# Side-chain fit in a minibinder for a Leptospira hemerythrin-like protein

The target is a hemerythrin-like domain-containing protein from Leptospira.

Target sequence, possibly a single domain: MQTQVYKKQNEVLKRLVIELIRILRTDSVTNRVSEVLDILATVNAKLNEHLMTESSLILLELLPEEKLLGEEFEFCTKLNRNELKNRFRQYITMWSLPSLILERPSSFVNDSNEQMDWLYIRLQCEIEHLFPILNNSFVVSEKIG

Starting minibinder: SEKEIIEAEAAKFGPELVEFVYQAYEKFSAGRGVTFDEFMSILKRSESFDELVENLIPFLRAR

The predicted pose of the binder on its target:
């Protein structure tokens, strides 16, 4: 159940990231500041929810099974997890005023593309490295019982 | 009861996380032999749910 929620959150976040990137590439951001900030607020809320779900999966599914978190998991989650949260919070705080976006639209677009690329890479790491571990943990637990 | 004490302490993380914290204690107690005092020590020093997870990792690896 939590694994399905986690995978769905990954899909939703990826779609939001792609939508934001498309807007930033195709339109003048100065005409759509309110819409872009609404999307960013949604990404922020869903990212926080996603990382909380991830913490619950680590705590409830991986650690009790003695599935020690390997290099891949630490690379994708521990190293990026705290840095991702801090970088995204700083980015959101930096661009919280629409007037700054209107004054420096190119800087906002560059920062936004960088943050969205980082987030997308992290979501791909989840698929490649964490999803397989979560599937194995679930199957192993059922067969041991 | 151990449940009431754990849930009271976990309330600092918000009401939606209290259930997860208690469930973790049950699993660690049953599967890894973690005592109530050991878990409560870690829980008390953890200021966030993420910190609780980070503190549990080295503790469980040392066992």
């Amino acid at each position: 159940m939590q694994t399905q929620v986690y995978k769905k959150q990954n899909e939703v976040l990826k779609r939001l990231v792609i939508e934001l990137i498309r807007i930033l590439r195709t339109d003048s951001v100065t005409n759509r500041v309110s819409e872009v900030l609404d999307i960013l607020a949604t990404v922020n809320a869903k990212l926080n929810e996603h990382l909380m779900t991830e913490s619950s999966l680590i705590l409830l599914e991986l650690l009790p099974e003695e599935k020690l978190l390997g290099e891949e998991f630490e690379f994708c989650t521990k190293l990026n997890r705290n840095e991702l949260k801090n970088r995204f919070r700083q980015y959101i705080t930096m661009w919280s005023l629409p007037s700054l976006i209107l004054e420096r639209p190119s800087s906002f677009v560059n920062d936004s593309n960088e943050q969205m690329d980082w987030l997308y890479i992290r979501l791909q790491c989840e698929i490649e490295h964490l999803f397989p571990i979560l599937n194995n943990s679930f199957v192993v637990s059922e067969k041991i019982g | 009861s151990e449940k009431e004490i754990i849930e009271a302490e976990a309330a600092k993380f918000g009401p939606e996380l209290v259930e997860f914290v208690y469930q973790a204690y049950e699993k660690f107690s049953a599967g890894r032999g973690v005592t109530f005092d050991e878990f409560m020590s870690i829980l008390k020093r953890s200021e966030s749910f993420d910190e609780l997870v980070e503190n549990l990792i080295p503790f469980l690896r040392a066992r």

All structures, and all verdicts on whether binding rises, falls or holds, are computed rather than measured.

## 1. A24L and L60V

In the starting design, the first parent, A24 on binder helix 2 rests against target L59, and binder L60 on helix 4 meets target L63. Mutating them to leucine and valine, respectively, is computed to be unfavorable. No reliable binding pose emerges, and either mutation could be responsible.

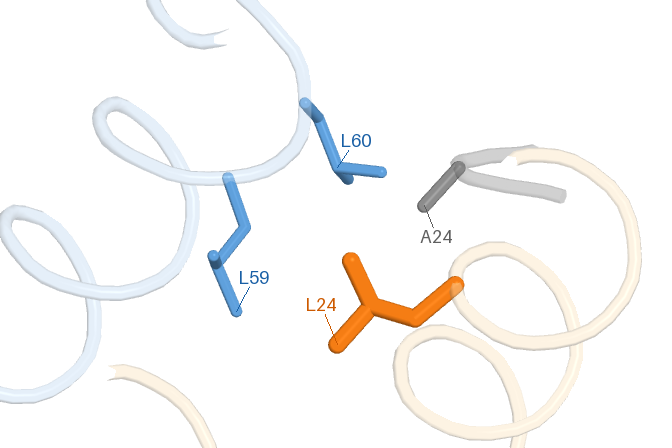
A24L beside target L59 and L60, with the old side chain gray, the new one orange and target residues blue. The close-ups each come from a single predicted structure, whose polar contacts are dashed; the discussion ignores those that don't recur across predictions.

## 2. A24R and R32Y

Arginine replaces the alanine facing target L59. Also on helix 2, tyrosine replaces R32, which forms a salt bridge with target E66 and a hydrogen bond to the target's L63 backbone. Computed binding goes down, and the pose is uncertain. Crowding a charge against leucine and losing an ion pair are both plausible costs.

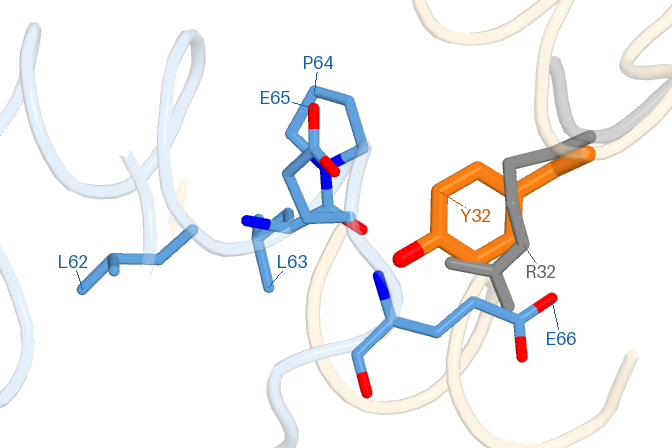
R32Y, overlaid on the parent's pose, with target L62 through E66.

## 3. A24L

Here the only change is to leucine at A24, opposite target L59. The predicted effect is negative, with no dependable placement of the binder. Although leucine suits a hydrophobic neighbor chemically, there is probably too little room for it.

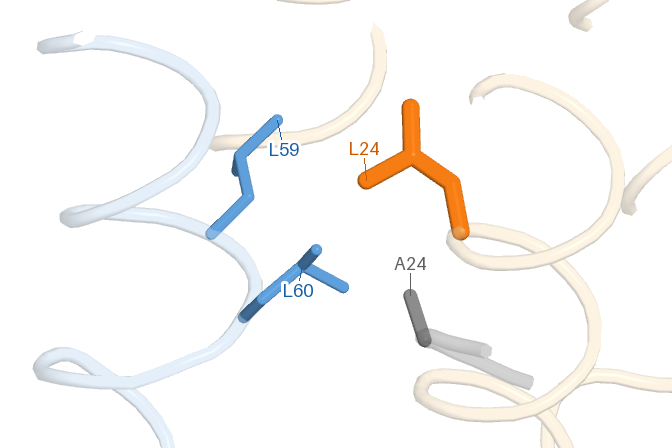
A24L with target L59 and L60.

## 4. F28T and F49Q

Two binder rings give way to polar groups: F28 on helix 2 covers target L59, L63 and P64, while F49 on helix 4 lies against target S55, S56 and L59. The design is inferior by the score and lacks a well-defined pose. Removing both rings may strip too much nonpolar cover from target L59.

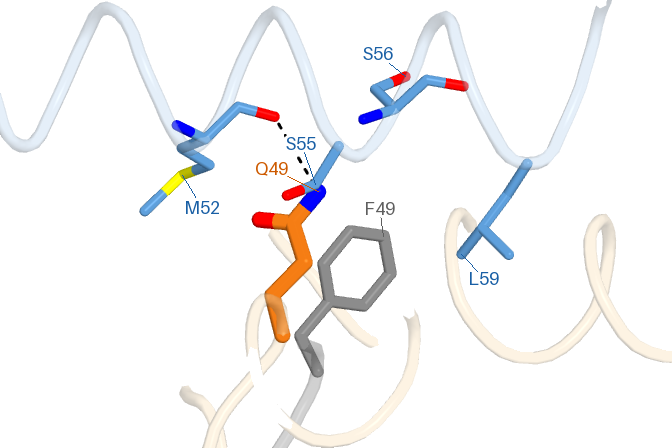
F49Q among target M52, S55, S56 and L59.

## 5. A24M and F28N

Binder A24 and F28, which share target L59 as a partner, become methionine and asparagine. The pair is computed to be unfavorable, and its contacts cannot be assigned reliably. Methionine may be too large despite its flexibility, and asparagine offers little to a nonpolar patch.

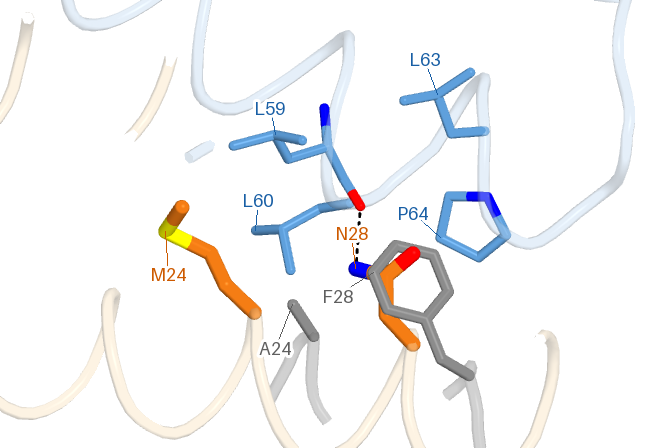
F28N and A24M with target L59, L60, L63 and P64.

## 6. F28Q and E54D

Glutamine replaces the ring over target L59, L63 and P64, while E54 on helix 4, which only grazes target K78, shortens to aspartate. Computed binding is essentially unchanged, and the parent is retained.

Q28 keeps only faint contact with the ring's partners, but D54 forms a salt bridge with target R81, and binder K27 gains a hydrogen bond to the target's L60 backbone. Polar gains may offset lost packing.

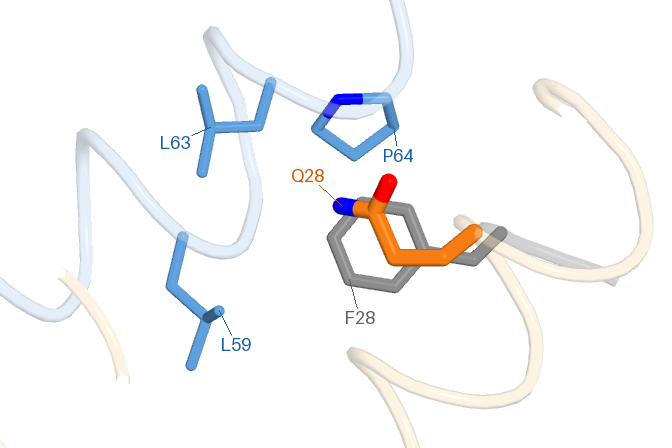
F28Q facing target L59, L63 and P64.

## 7. A24Y

Tyrosine takes the place of the alanine touching target L59. The predicted effect is negative, and no convincing complex results. As with leucine, a single larger side chain is enough, suggesting a size limit at position 24.

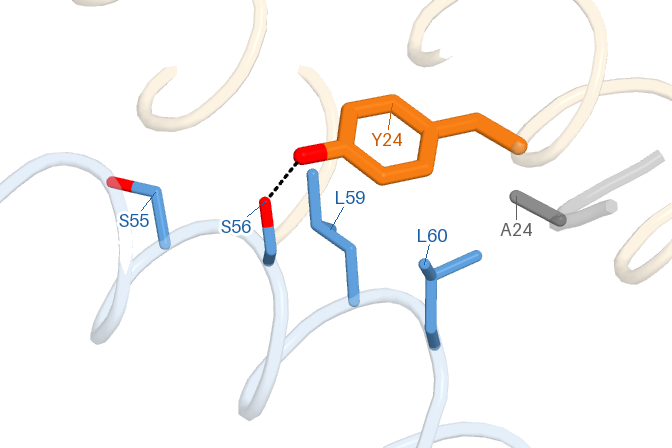
A24Y near target S55, S56, L59 and L60.

## 8. D50L and E54D

On helix 4, D50 hydrogen-bonds to target S55 and forms salt bridges with target R81 and K85. It becomes leucine, while E54, at the fringe of target K78, becomes aspartate. Computed binding goes up sharply, and this design becomes the parent.

L50 nestles among target L51, M52, R81, N82 and K85. D54 lies against target N80 and R81, pairs with the R81 charge, and hydrogen-bonds to the backbone of R81 and N82. Binder I57 now reaches target I58, and binder K27 bonds to the target's L60 backbone.

Arginine and lysine have long hydrocarbon stems, so a seemingly basic site may suit leucine, especially with a nearby carboxylate to serve the charge. E54D gives no net gain alongside F28Q, but neither mutation is tested alone, so the credit belongs to the pair.

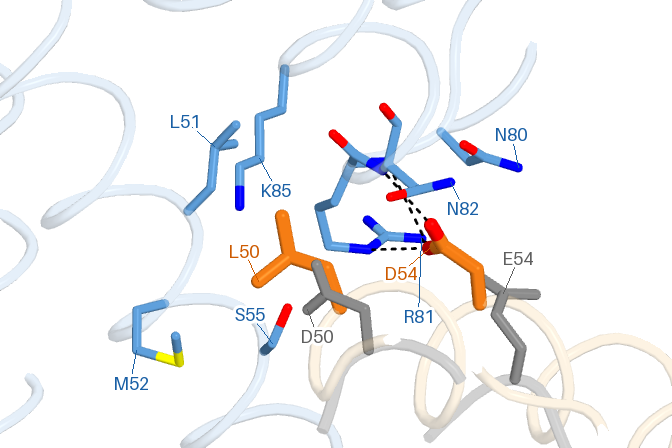
D50L and E54D with target L51, M52, S55, N80, R81, N82 and K85.

## 9. A24T and F28R

Threonine replaces A24 beside target L59, and arginine replaces F28 over target L59, L63 and P64. The design is far inferior to its new parent by the score, with no trustworthy pose. A branched residue in a tight space and a charge on a nonpolar patch could both contribute.

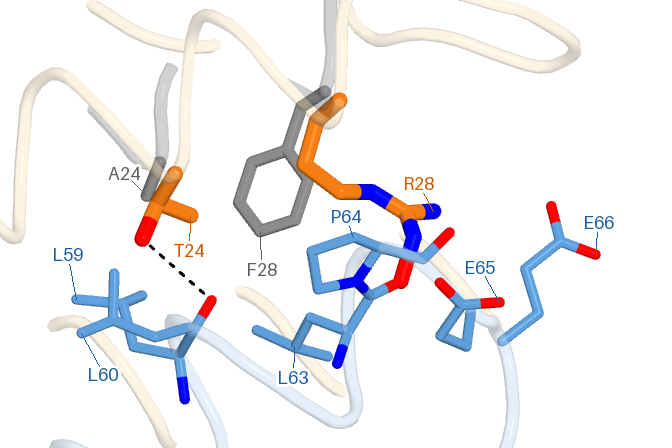
F28R and A24T with target L59, L60 and L63 through E66.

## 10. R32H and R61Y

Binder R32 pairs with target E66 and bonds to the L63 backbone; R61, on helix 4, touches target L68 and bonds to the L69 backbone. With histidine and tyrosine in their places, computed binding goes down.

Both backbone hydrogen bonds survive, H32 still touches target E66, and Y61 leans on target E74. The E66 salt bridge is gone, however, suggesting that positive charge is useful near these acidic residues.

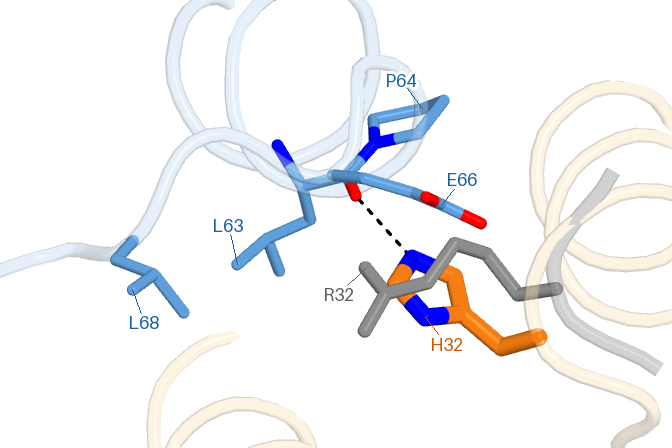
R32H beside target L63, P64, E66 and L68.

## 11. L50F and D54N

Binder L50, seated between target M52, K85 and their neighbors, grows to phenylalanine. D54, which engages target N80 through N82, becomes neutral asparagine. The predicted effect is strongly negative.

Neither new residue holds a consistent target contact, and binder I57 loses target I58. The ring may overfill the site, while the amide cannot form a salt bridge; their separate costs are unknown.

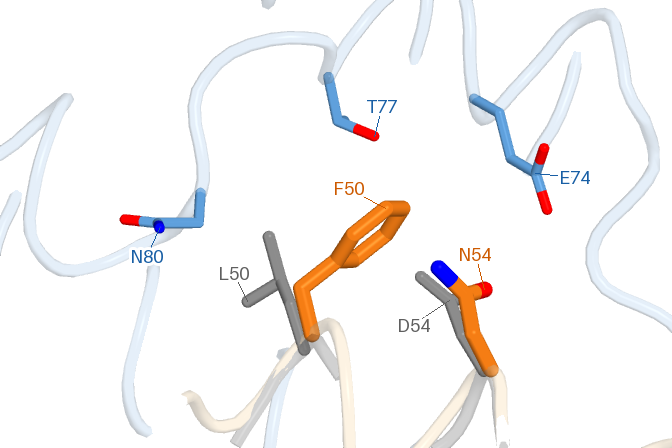
L50F and D54N, with the parent overlaid on the new pose, near target E74, T77 and N80.

## 12. K27V and V53F

On helix 2, K27 bonds to the target's L60 backbone and touches its P64. On helix 4, V53 sits against target S55, I58 and L59. Valine at 27 with phenylalanine at 53 is computed to be highly unfavorable, leaving the pose unresolved. Valine lacks lysine's side-chain hydrogen-bond donor, and the ring may push the helices apart.

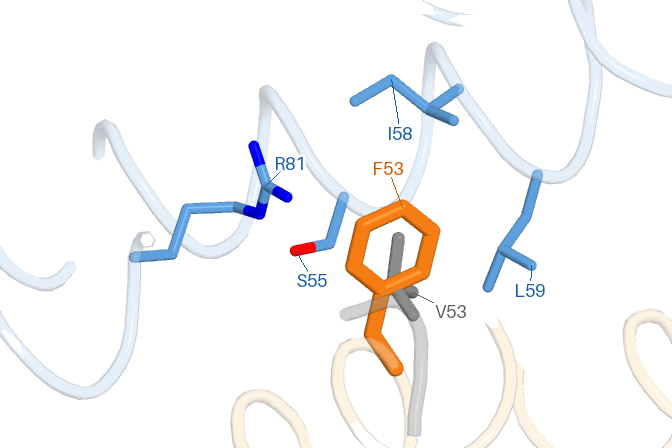
V53F with target S55, I58, L59 and R81.

## 13. A24V and R61Y

Valine replaces A24 against target L59, and tyrosine replaces R61 beside target L68 and L69. Computed binding goes down steeply, and the binder has no reliable placement. Since design 10 keeps its pose with Y61, crowding at position 24 is the likelier cause, though it is not isolated here.

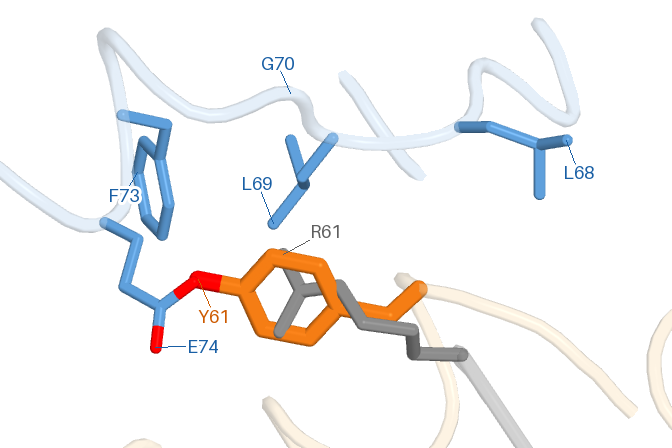
R61Y near target L68, L69, G70, F73 and E74.

## 14. Q23H and R61L

Q23 on helix 2, which merely brushes target L60, becomes histidine; R61, bonded to the target's L69 backbone, becomes leucine. This design is inferior by the score. H23 finds no lasting partner and L61 only skims target E74, so the lost backbone hydrogen bond is a plausible cost.

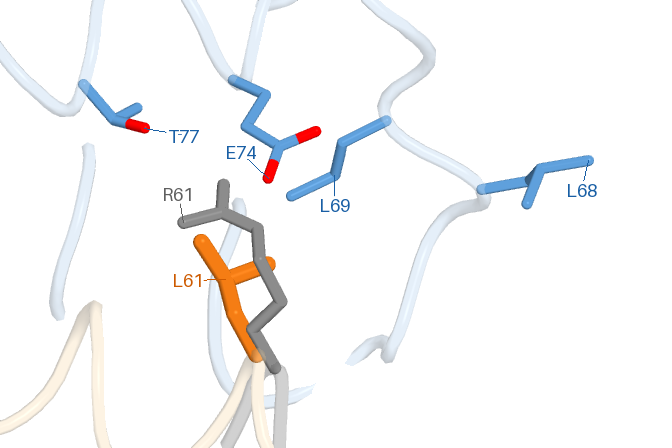
R61L with target L68, L69, E74 and T77.

## 15. F20T

F20 on helix 2, which rests on target L60, shrinks to threonine. The predicted effect is positive, and the mutation is carried forward.

T20 still touches target L60, while binder K27 trades its backbone hydrogen bond for packing against that residue. The contacts do not clearly explain the gain; perhaps less bulk lets the helix settle more comfortably.

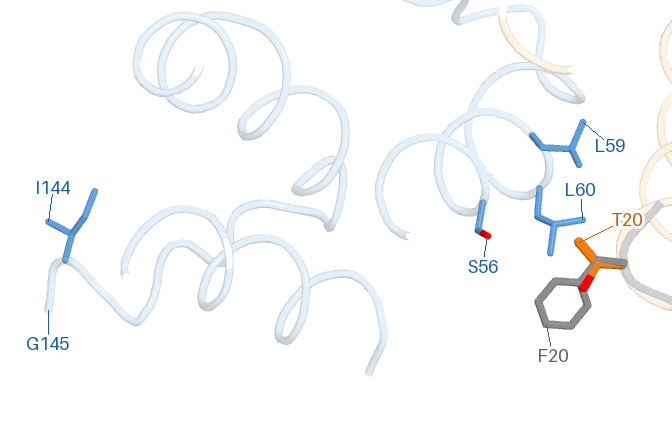
F20T with target S56, L59, L60, I144 and G145.

## 16. A24G and F28L

Binder A24 loses the methyl group that meets target L59, and F28, over target L59, L63 and P64, becomes leucine. The combination is computed to be favorable and becomes the parent.

G24 lies in light contact with target L59 and L60, while L28 retains target L63 and P64. Smaller residues may permit a closer approach while preserving nonpolar cover. This fits the other variants at position 24, although either mutation could supply the gain.

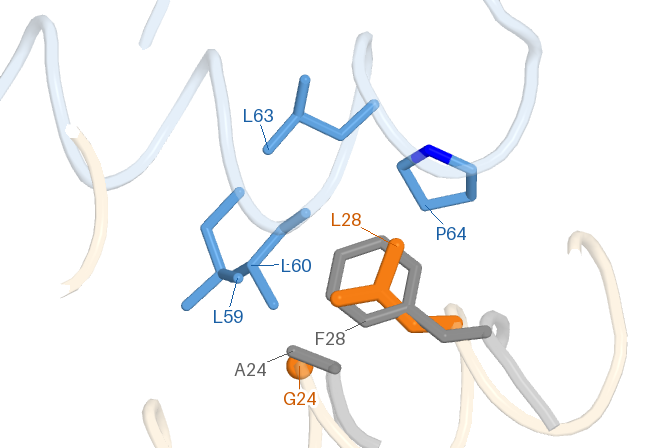
F28L and A24G opposite target L59, L60, L63 and P64.

## 17. F49L

Leucine replaces binder F49, which in this parent spans target M52, S55, S56 and L59. The predicted effect is neutral, so phenylalanine stays.

L49 keeps all these partners except L59. Binder V53 gains target R81 and binder L56 gains target L63, whereas binder L50 loses target N82 and binder R61 loses the parent's salt bridge to target E74. These shifts appear to cancel.

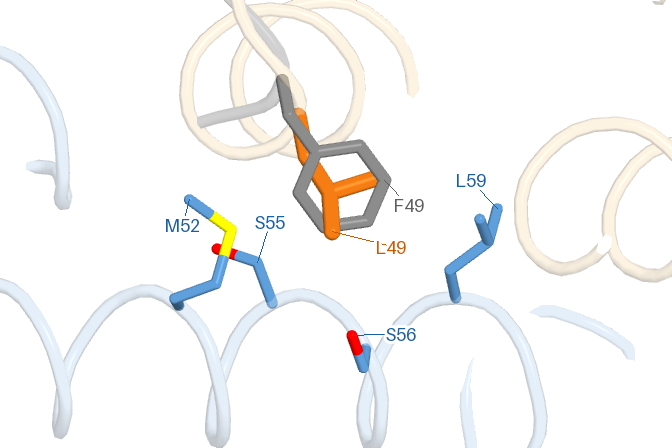
F49L against target M52, S55, S56 and L59.

## 18. T20V

Binder T20, touching target L60, becomes the similarly shaped valine. The two designs are about level by the score, and threonine is kept. V20 makes the same contact, suggesting that compact size matters more here than the hydroxyl group.

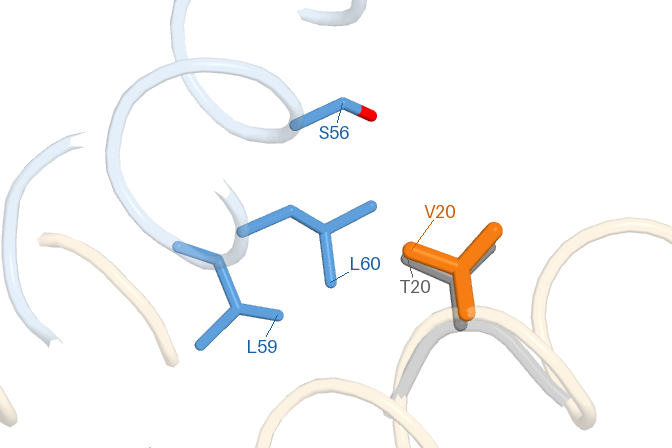
T20V beside target S56, L59 and L60.

## What the target wants from a binder

Design 16 is the best overall. It carries F20T, A24G, F28L, D50L and E54D, has a confidently predicted interface, and is far superior to the start by the score.

Final sequence: SEKEIIEAEAAKFGPELVETVYQGYEKLSAGRGVTFDEFMSILKRSESFLELVDNLIPFLRAR

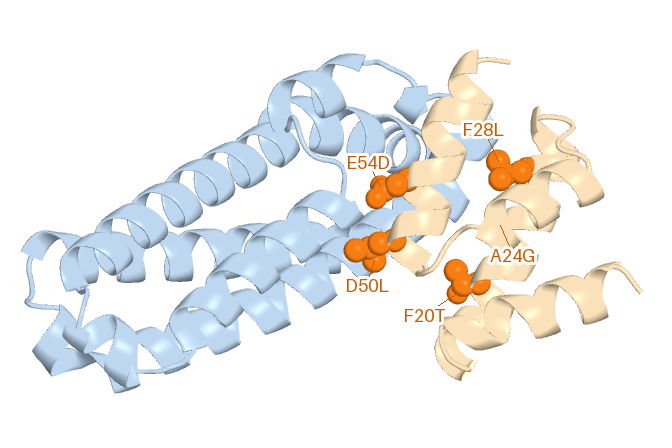
The final complex, with the target pale blue, the binder pale orange and side chains that differ from the start as orange spheres.

On binder helix 4, the predictions favor leucine at 50, between target L51, M52 and the basic side chains, together with aspartate at 54 to engage target R81 and the adjoining backbone. Phenylalanine or leucine serves at 49. Binder V53, I57 and L60 continue the nonpolar strip toward target I58 and L63.

On helix 2, they favor compact residues: threonine or valine at 20, and glycine at 24 paired with leucine at 28. Around these, the best design keeps K27 against target L60 and P64, with R32 and helix 4's R61 paired to target E66 and E74.

The clearest thing to avoid is a residue larger than alanine at 24. Predicted binding also falls in paired mutations that put rings at 50 or 53, neutralize D54, remove either arginine, or make both 28 and 49 polar, although their individual costs remain unresolved.